# Antibody Fv design against a DUF504 domain-containing protein

Target, a DUF504 domain-containing protein from Thermoprotei: MTRKTILGILKEIRYSQVKNKYRIYIKDRMISQGVKVISGEEIAGITQLDQILLVDGTIIPVHRVLRIEADGKVLIDRSTSPGRR

Starting Fv: VH: EVQLVESGGGLVQPGGSLRLSCAASGFTFSHKSMTWVRQAPGKGLEWVSVIYILGGTYYADSVKGRFTISRHNSKNTLFLQMNSLRAEDTAVYYCARGSAPFILDVWGQGTTVTVSS VL: DIQMTQSPSSLSASVGDRVTITCRASQSINTQLNWYQQKPGKAPKLLIFAANLLYTGAPSRFSGSGSGTDFTLTISSLQPEDFATYYCQQDLSTKSTTFGQGTKLEIK

Backbone model:
């Protein structure tokens, strides 16, 4: 079984029947130390460059993902890993 | 400028009906969940209903079966159909834009509903 | 159904004071807790989301902390414009949300 990655989780969300259970925390470039939260319903796809495509056309690099939750349970959390950029 | 403007409030007798509207501008309406929250005079905030991006709807127990949330995405408009109104439905009704889905980052100014004989 | 209880119901404080308002959930909500400010006659405004994340444009004197069932909102140096009622809100469930009963902050 391969390890879960942010891309692997995002692909699971894309095909999920219950996308609104997912909450994705994203570093916000417009605000110092800012964080944006999106739901799985806002993900339209994954680009050929392994980036998140949102339904509004916004493209977010995967490295901006800080944390992903499902039903309040943390699936992945980079914010506790020092030196991660 | 992101804006939400509620309308359709008024005075109505118990058992009556009223339809609230919320006009949205300044963002892609179809890409956000939308929520109704009410506040009775001198009281706190009470969640009423949500409609999700993909069309799922949920209601507070106090309004289930009487209220219906809906949206018209091409008109950037949220609705709340309120039937079988009761005195305890008297409140200011706010529409709010949500992400994830109950982080309510933009609110309208509210429209007042008074249910009184 | 998740109940949210705020404490205190009201308080008075002086400009410059450090103010703390608490919120307790009837069950664990992890960090899915938001704070709103409402001034008389106005709609609420989002201040804090996800327990401790400051919303865009909210003053930096506001901060949030906590996880599980116990949460706090702190104003580090109270300003005259902070006279308002503050509400916490849990958003753990995708099918419903609940607000605390509110804390009214009066400036002495």
């Amino acid at each position: 079984m391969t390890r879960k990655t942010i891309l692997g989780i995002l692909k699971e969300i894309r095909y999920s029947q219950v996308k609104n259970k997912y909450r994705i925390y994203i570093k916000d470039r417009m605000i110092s130390q800012g964080v944006k939260v999106i739901s799985g319903e806002e993900i339209a796809g994954i680009t050929q460059l392994d980036q998140i495509l949102l339904v509004d056309g916004t493209i977010i690099p995967v490295h901006r993902v800080l944390r992903i939750e499902a039903d309040g349970k943390v699936l992945i959390d980079r914010s506790t890993s020092p030196g991660r950029r | 400028e992101v804006q939400l403007v509620e309308s359709g409030g008024g005075l109505v007798q118990p058992g009556g009906s009223l339809r609230l509207s919320c006009a949205a501008s300044g963002f892609t309406f179809s890409h956000k969940s939308m929520t109704w929250v009410r506040q009775a005079p001198g009281k706190g905030l009470e969640w009423v209903s949500v409609i999700y991006i993909l069309g799922g709807t949920y209601y507070a127990d106090s309004v289930k079966g009487r209220f219906t949330i809906s949206r018209h995405n091409s008109k950037n408009t949220l609705f709340l159909q309120m039937n079988s109104l009761r005195a305890e439905d008297t409140a200011v009704y706010y529409c709010a834009r949500g992400s994830a889905p109950f982080i309510l980052d933009v609110w309208g100014q509210g429209t007042t509903v008074t249910v009184s004989s | 159904d998740i109940q949210m209880t705020q404490s205190p119901s009201s308080l008075s404080a002086s400009v410059g004071d450090r103010v703390t308002i608490t919120c307790r959930a009837s069950q664990s909500i992890n960090t899915q807790l938001n704070w709103y400010q409402q001034k008389p006659g106005k709609a609420p405004k989002l201040l804090i989301f996800a327990a401790n994340l400051l919303y865009t444009g909210a003053p930096s004197r506001f901060s949030g902390s906590g996880s599980g069932t116990d949460f706090t909102l702190t104003i580090s140096s109270l300003q005259p414009e902070d006279f308002a009622t503050y509400y916490c809100q849990q958003d753990l469930s995708t099918k419903s949300t609940t607000f605390g009963q509110g804390t009214k902050l009066e400036i002495k």

Every structure and outcome here comes from prediction, and none from measurement.

## CDR-L3 and R23

The first mutant replaces D with S at position L:91, removing a salt bridge to target R23. (H: and L: mark the heavy and light chains, each numbered sequentially; target residues have no prefix.) The modelled interface improves, and this becomes the baseline. L:S91 hydrogen-bonds to R23 through its backbone, H:P101 takes over a similar bond from H:A100, and H:A100 now meets I38. A smaller, neutral side chain may let the loops settle more closely around the arginine.

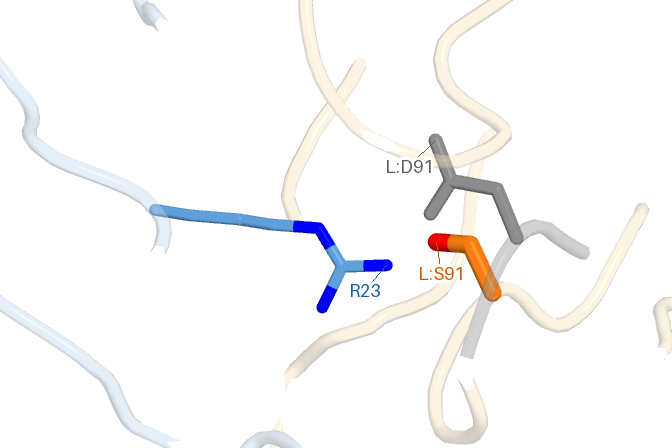
D to S at L:91 beside R23, with the old side chain gray, the new one orange and target residues blue. In every panel, a dashed line is a polar contact in that particular model; a bond that most other predictions lack is treated as absent in the text.

## The heavy-chain loops near E41 and E42

The next mutant combines K to N at H:32, I to E at H:53 and S to R at H:99. H:K32 forms a salt bridge with E42, H:I53 lies against E41 and bonds to it through the backbone, and H:S99 grazes V37, I38, S39 and E42. Predicted binding is far weaker, with no reliable placement of the Fv. Losing a positive charge and adding a negative one beside these glutamates is a plausible cause, though the arginine may also crowd the site.

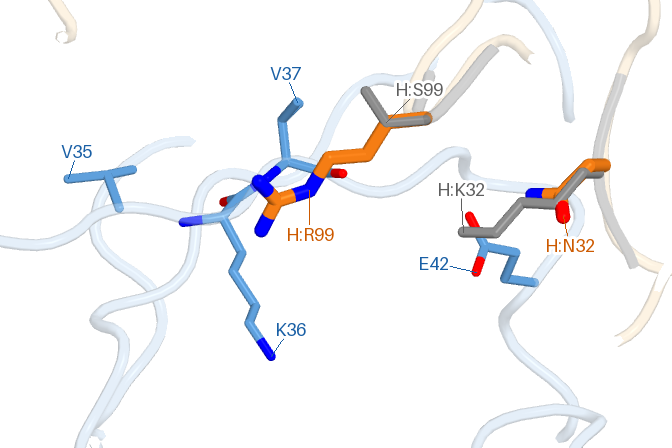
S to R at H:99 and K to N at H:32, laid onto the baseline pose near V35, K36, V37 and E42.

Within CDR-H2, consider I to L at H:53, L to Y at H:54 and T to I at H:57. The first two positions touch E41 and make backbone hydrogen bonds with it, while the third has no lasting contact. The combination is expected to enhance affinity, and all three are carried forward. The contacts stay the same, so they explain neither the gain nor which replacement supplies it.

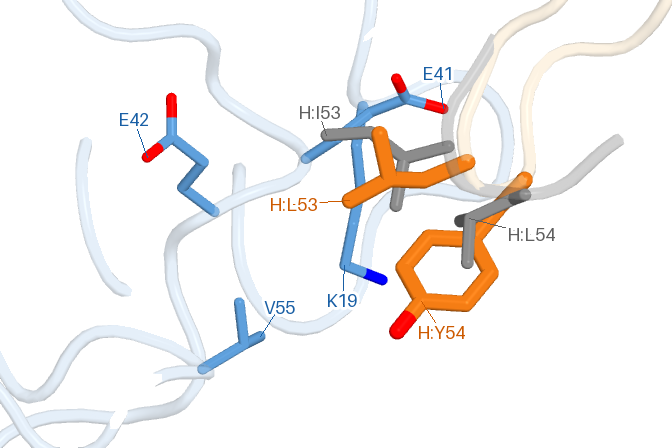
L to Y at H:54 and I to L at H:53, with K19, E41, E42 and V55.

## The surface around Y25, V35 and V37

Framework residue L:F49 rests on Y25, V35 and V37. Changing F to W at this position is predicted to be severely damaging. The complex no longer has a well-defined pose, which suggests that this hydrophobic patch fits a phenyl ring but not the larger indole.

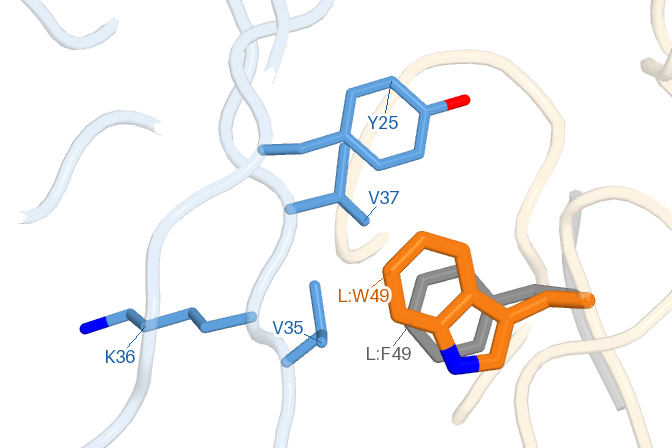
F to W at L:49, with Y25, V35, K36 and V37.

Another mutant makes L to I at H:53, beside E41, along with A to M at L:50 and L to Y at L:53. Both light-chain residues touch Y25, and L:L53 also reaches V35. The modelled interface deteriorates sharply, leaving no trustworthy pose. Isoleucine served at H:53 earlier, so the added light-chain bulk is the likelier cause.

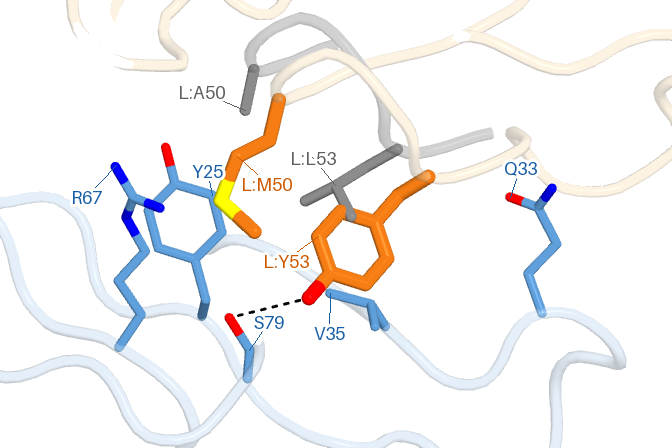
L to Y at L:53 and A to M at L:50, with Y25, Q33, V35, R67 and S79.

## CDR-H2 and CDR-H3

Now take Y to K at H:52, L to F at H:53 and A to V at H:100. H:Y52 covers N20 and E41, H:L53 adjoins E41, and H:A100 nestles among R23, V37 and I38. These replacements are expected to reduce affinity greatly. H:K52 finds no stable partner, H:F53 shifts to E42 and V55, and the H:K32 salt bridge disappears. H:V100 adds S39 and a backbone bond to R23, but H:P101 loses its own. The weakened hold on the glutamates probably outweighs the gains.

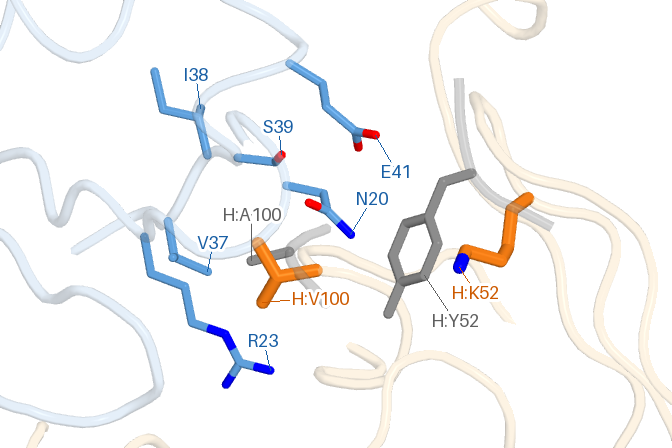
A to V at H:100 and Y to K at H:52, with N20, R23, V37, I38, S39 and E41.

## CDR-L1 and G72

N to T at L:30 alters a residue that hydrogen-bonds to the G72 backbone. Predicted binding is weaker. Threonine keeps that bond and L:T31 gains one to R67, so the contacts do not account for the loss.

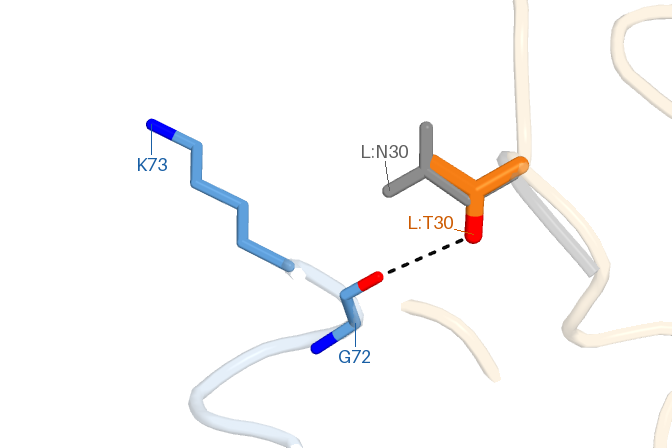
N to T at L:30, beside G72 and K73.

## From E41 across to G72

The following mutant joins L to I at H:53 and Y to S at H:54, both against E41, with S to L at H:99, which skims V37 and its neighbours. It is predicted to be highly damaging, and its binding mode is unresolved. Serine may give up useful surface, or leucine may overfill position H:99; the effects cannot be separated.

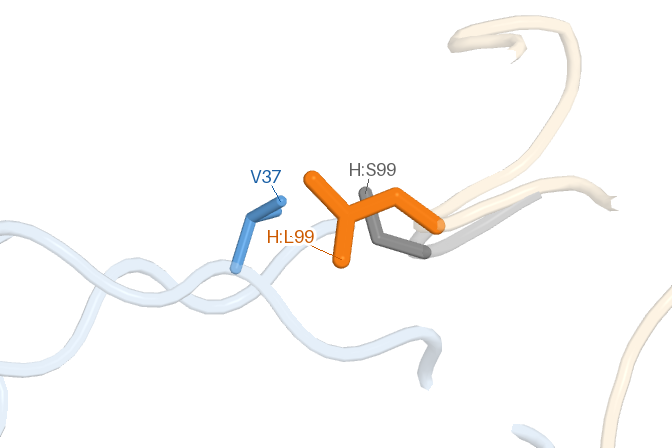
S to L at H:99, beside V37.

Next come L to R at H:53, N to G at L:30 and Q to N at L:32. H:L53 contacts E41, L:N30 bonds to G72, and L:Q32 leans on R23 while hydrogen-bonding to Y25 and E69. The modelled interface deteriorates markedly. H:R53 keeps E41 and reaches V55 but forms no salt bridge. L:G30 loses contact, and L:N32 bonds to R23 and G72 instead of Y25 and E69. The shorter amide perhaps cannot span the original site, though it is not tested alone.

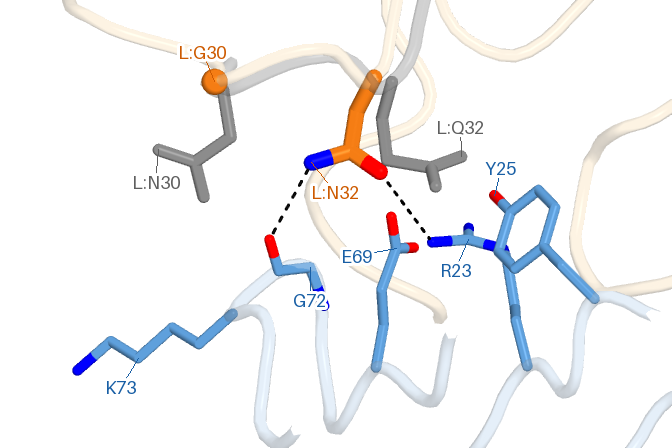
Q to N at L:32 and N to G at L:30, with R23, Y25, E69, G72 and K73.

## The surroundings of R23

S to L at L:91 changes a residue whose backbone bonds to R23. The replacement is predicted to be tolerated, without gain, so serine stays. Leucine keeps the bond and lies along R23, and new bonds form to R67, G72 and N20. However, L:Q32 loses R23 and Y25, so gains and losses may cancel.

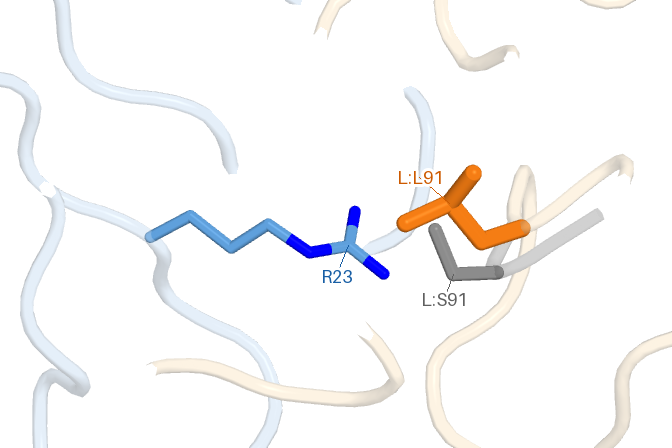
S to L at L:91, beside R23.

Q to R at L:32 acts on the glutamine linking R23, Y25 and E69. Predicted binding is much weaker, and no dependable pose emerges. Although E69 offers an opposite charge, arginine may be too long here and may be repelled by R23.

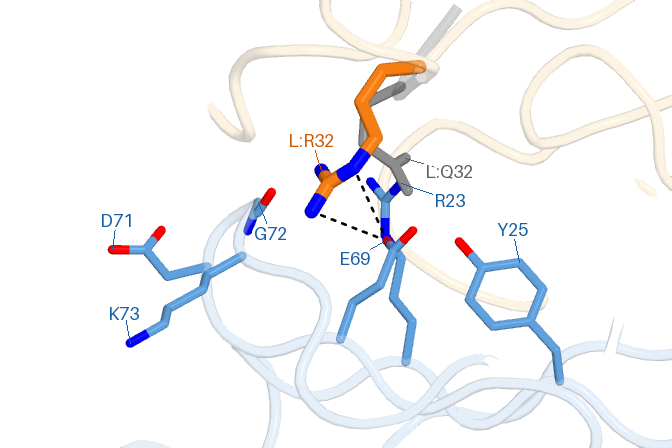
Q to R at L:32, with R23, Y25, E69, D71, G72 and K73.

A further mutant has G to Y at H:55, A to T at H:100 and S to L at L:91. H:G55 makes no regular contact, H:A100 meets R23, V37 and I38, and L:S91 bonds to R23. This set is expected to reduce affinity steeply, and the docking becomes uncertain. Since L:L91 is tolerated alone, suspicion falls on the heavy chain: its loop may need glycine's flexibility, or threonine may crowd the target.

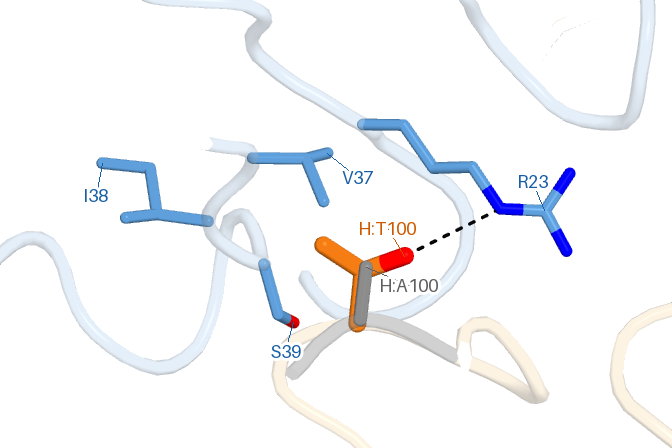
A to T at H:100, with R23, V37, I38 and S39.

## The periphery of the interface

F to V at H:29 changes a CDR-H1 residue with no persistent target contact. It is predicted to be advantageous and joins the baseline. Valine also stays clear of the target, but H:L53 now reaches E42, suggesting an indirect adjustment of the neighbouring loop.

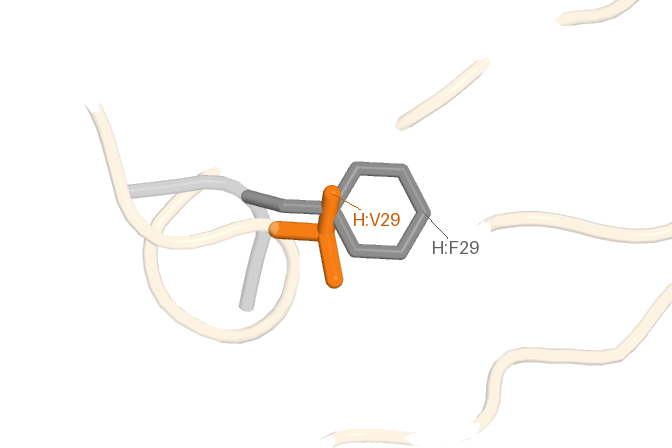
F to V at H:29, with no target residue close enough to draw.

With L to M at L:53, where leucine covers Y25 and V35, predicted binding is essentially unchanged, and leucine is retained. Methionine touches the same residues, presumably because it is similar in size and hydrophobicity.

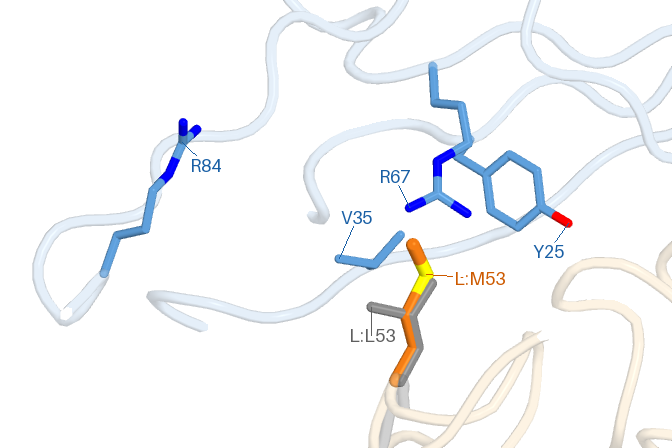
L to M at L:53, with Y25, V35, R67 and R84.

L to F at L:92 enlarges a residue that only brushes R23, D71 and G72. The modelled interface holds level, so the baseline stands. The ring settles against G72 while L:T94 loses N20, apparently an even trade.

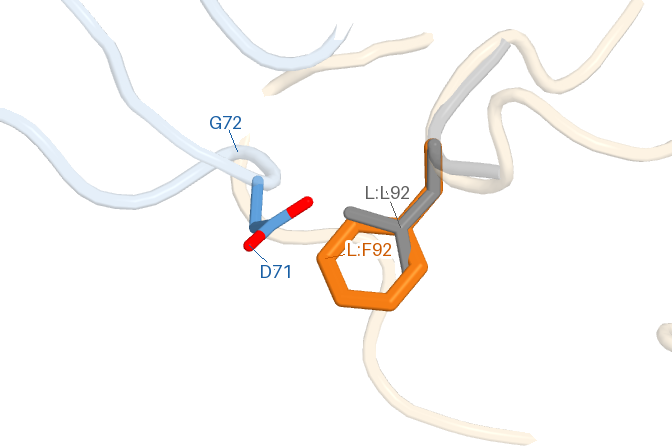
L to F at L:92, beside D71 and G72.

## What the target wants

The best design carries L:S91, H:L53, H:Y54, H:I57 and H:V29. Its interface is confidently modelled, and its predicted binding is far stronger than at the start.

Final Fv: VH: EVQLVESGGGLVQPGGSLRLSCAASGFTVSHKSMTWVRQAPGKGLEWVSVIYLYGGIYYADSVKGRFTISRHNSKNTLFLQMNSLRAEDTAVYYCARGSAPFILDVWGQGTTVTVSS VL: DIQMTQSPSSLSASVGDRVTITCRASQSINTQLNWYQQKPGKAPKLLIFAANLLYTGAPSRFSGSGSGTDFTLTISSLQPEDFATYYCQQSLSTKSTTFGQGTKLEIK

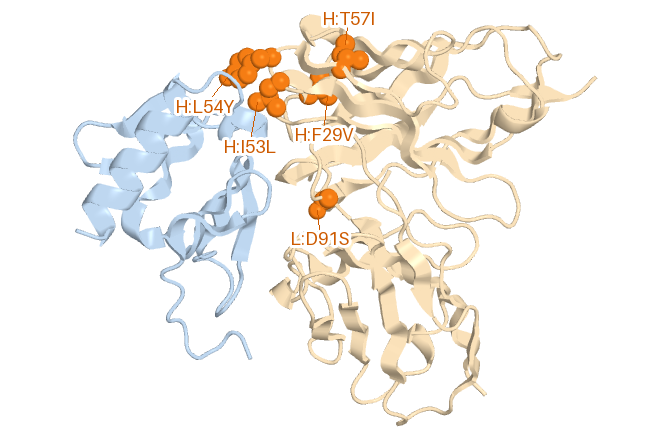
The final complex, with the target pale blue, the Fv pale orange and the changed side chains as orange spheres.

Around R23, the predictions favor backbone hydrogen bonds from L:91 and H:P101, with a neutral residue at L:91 rather than aspartate. They favor glutamine at L:32 to reach Y25 and E69, and asparagine at L:30 for G72. The Y25, V35 and V37 patch suits phenylalanine at L:49 and leucine or methionine at L:53. Near E41 and E42, the preferred design pairs the charge of H:K32 with the packing of H:Y52, H:L53 and H:Y54, helped indirectly by valine at H:29.

The predictions argue against tryptophan at L:49, arginine at L:32 and threonine at L:30. Keeping H:55, H:99, H:100 and L:50 small also looks prudent, although that evidence comes only from combined replacements.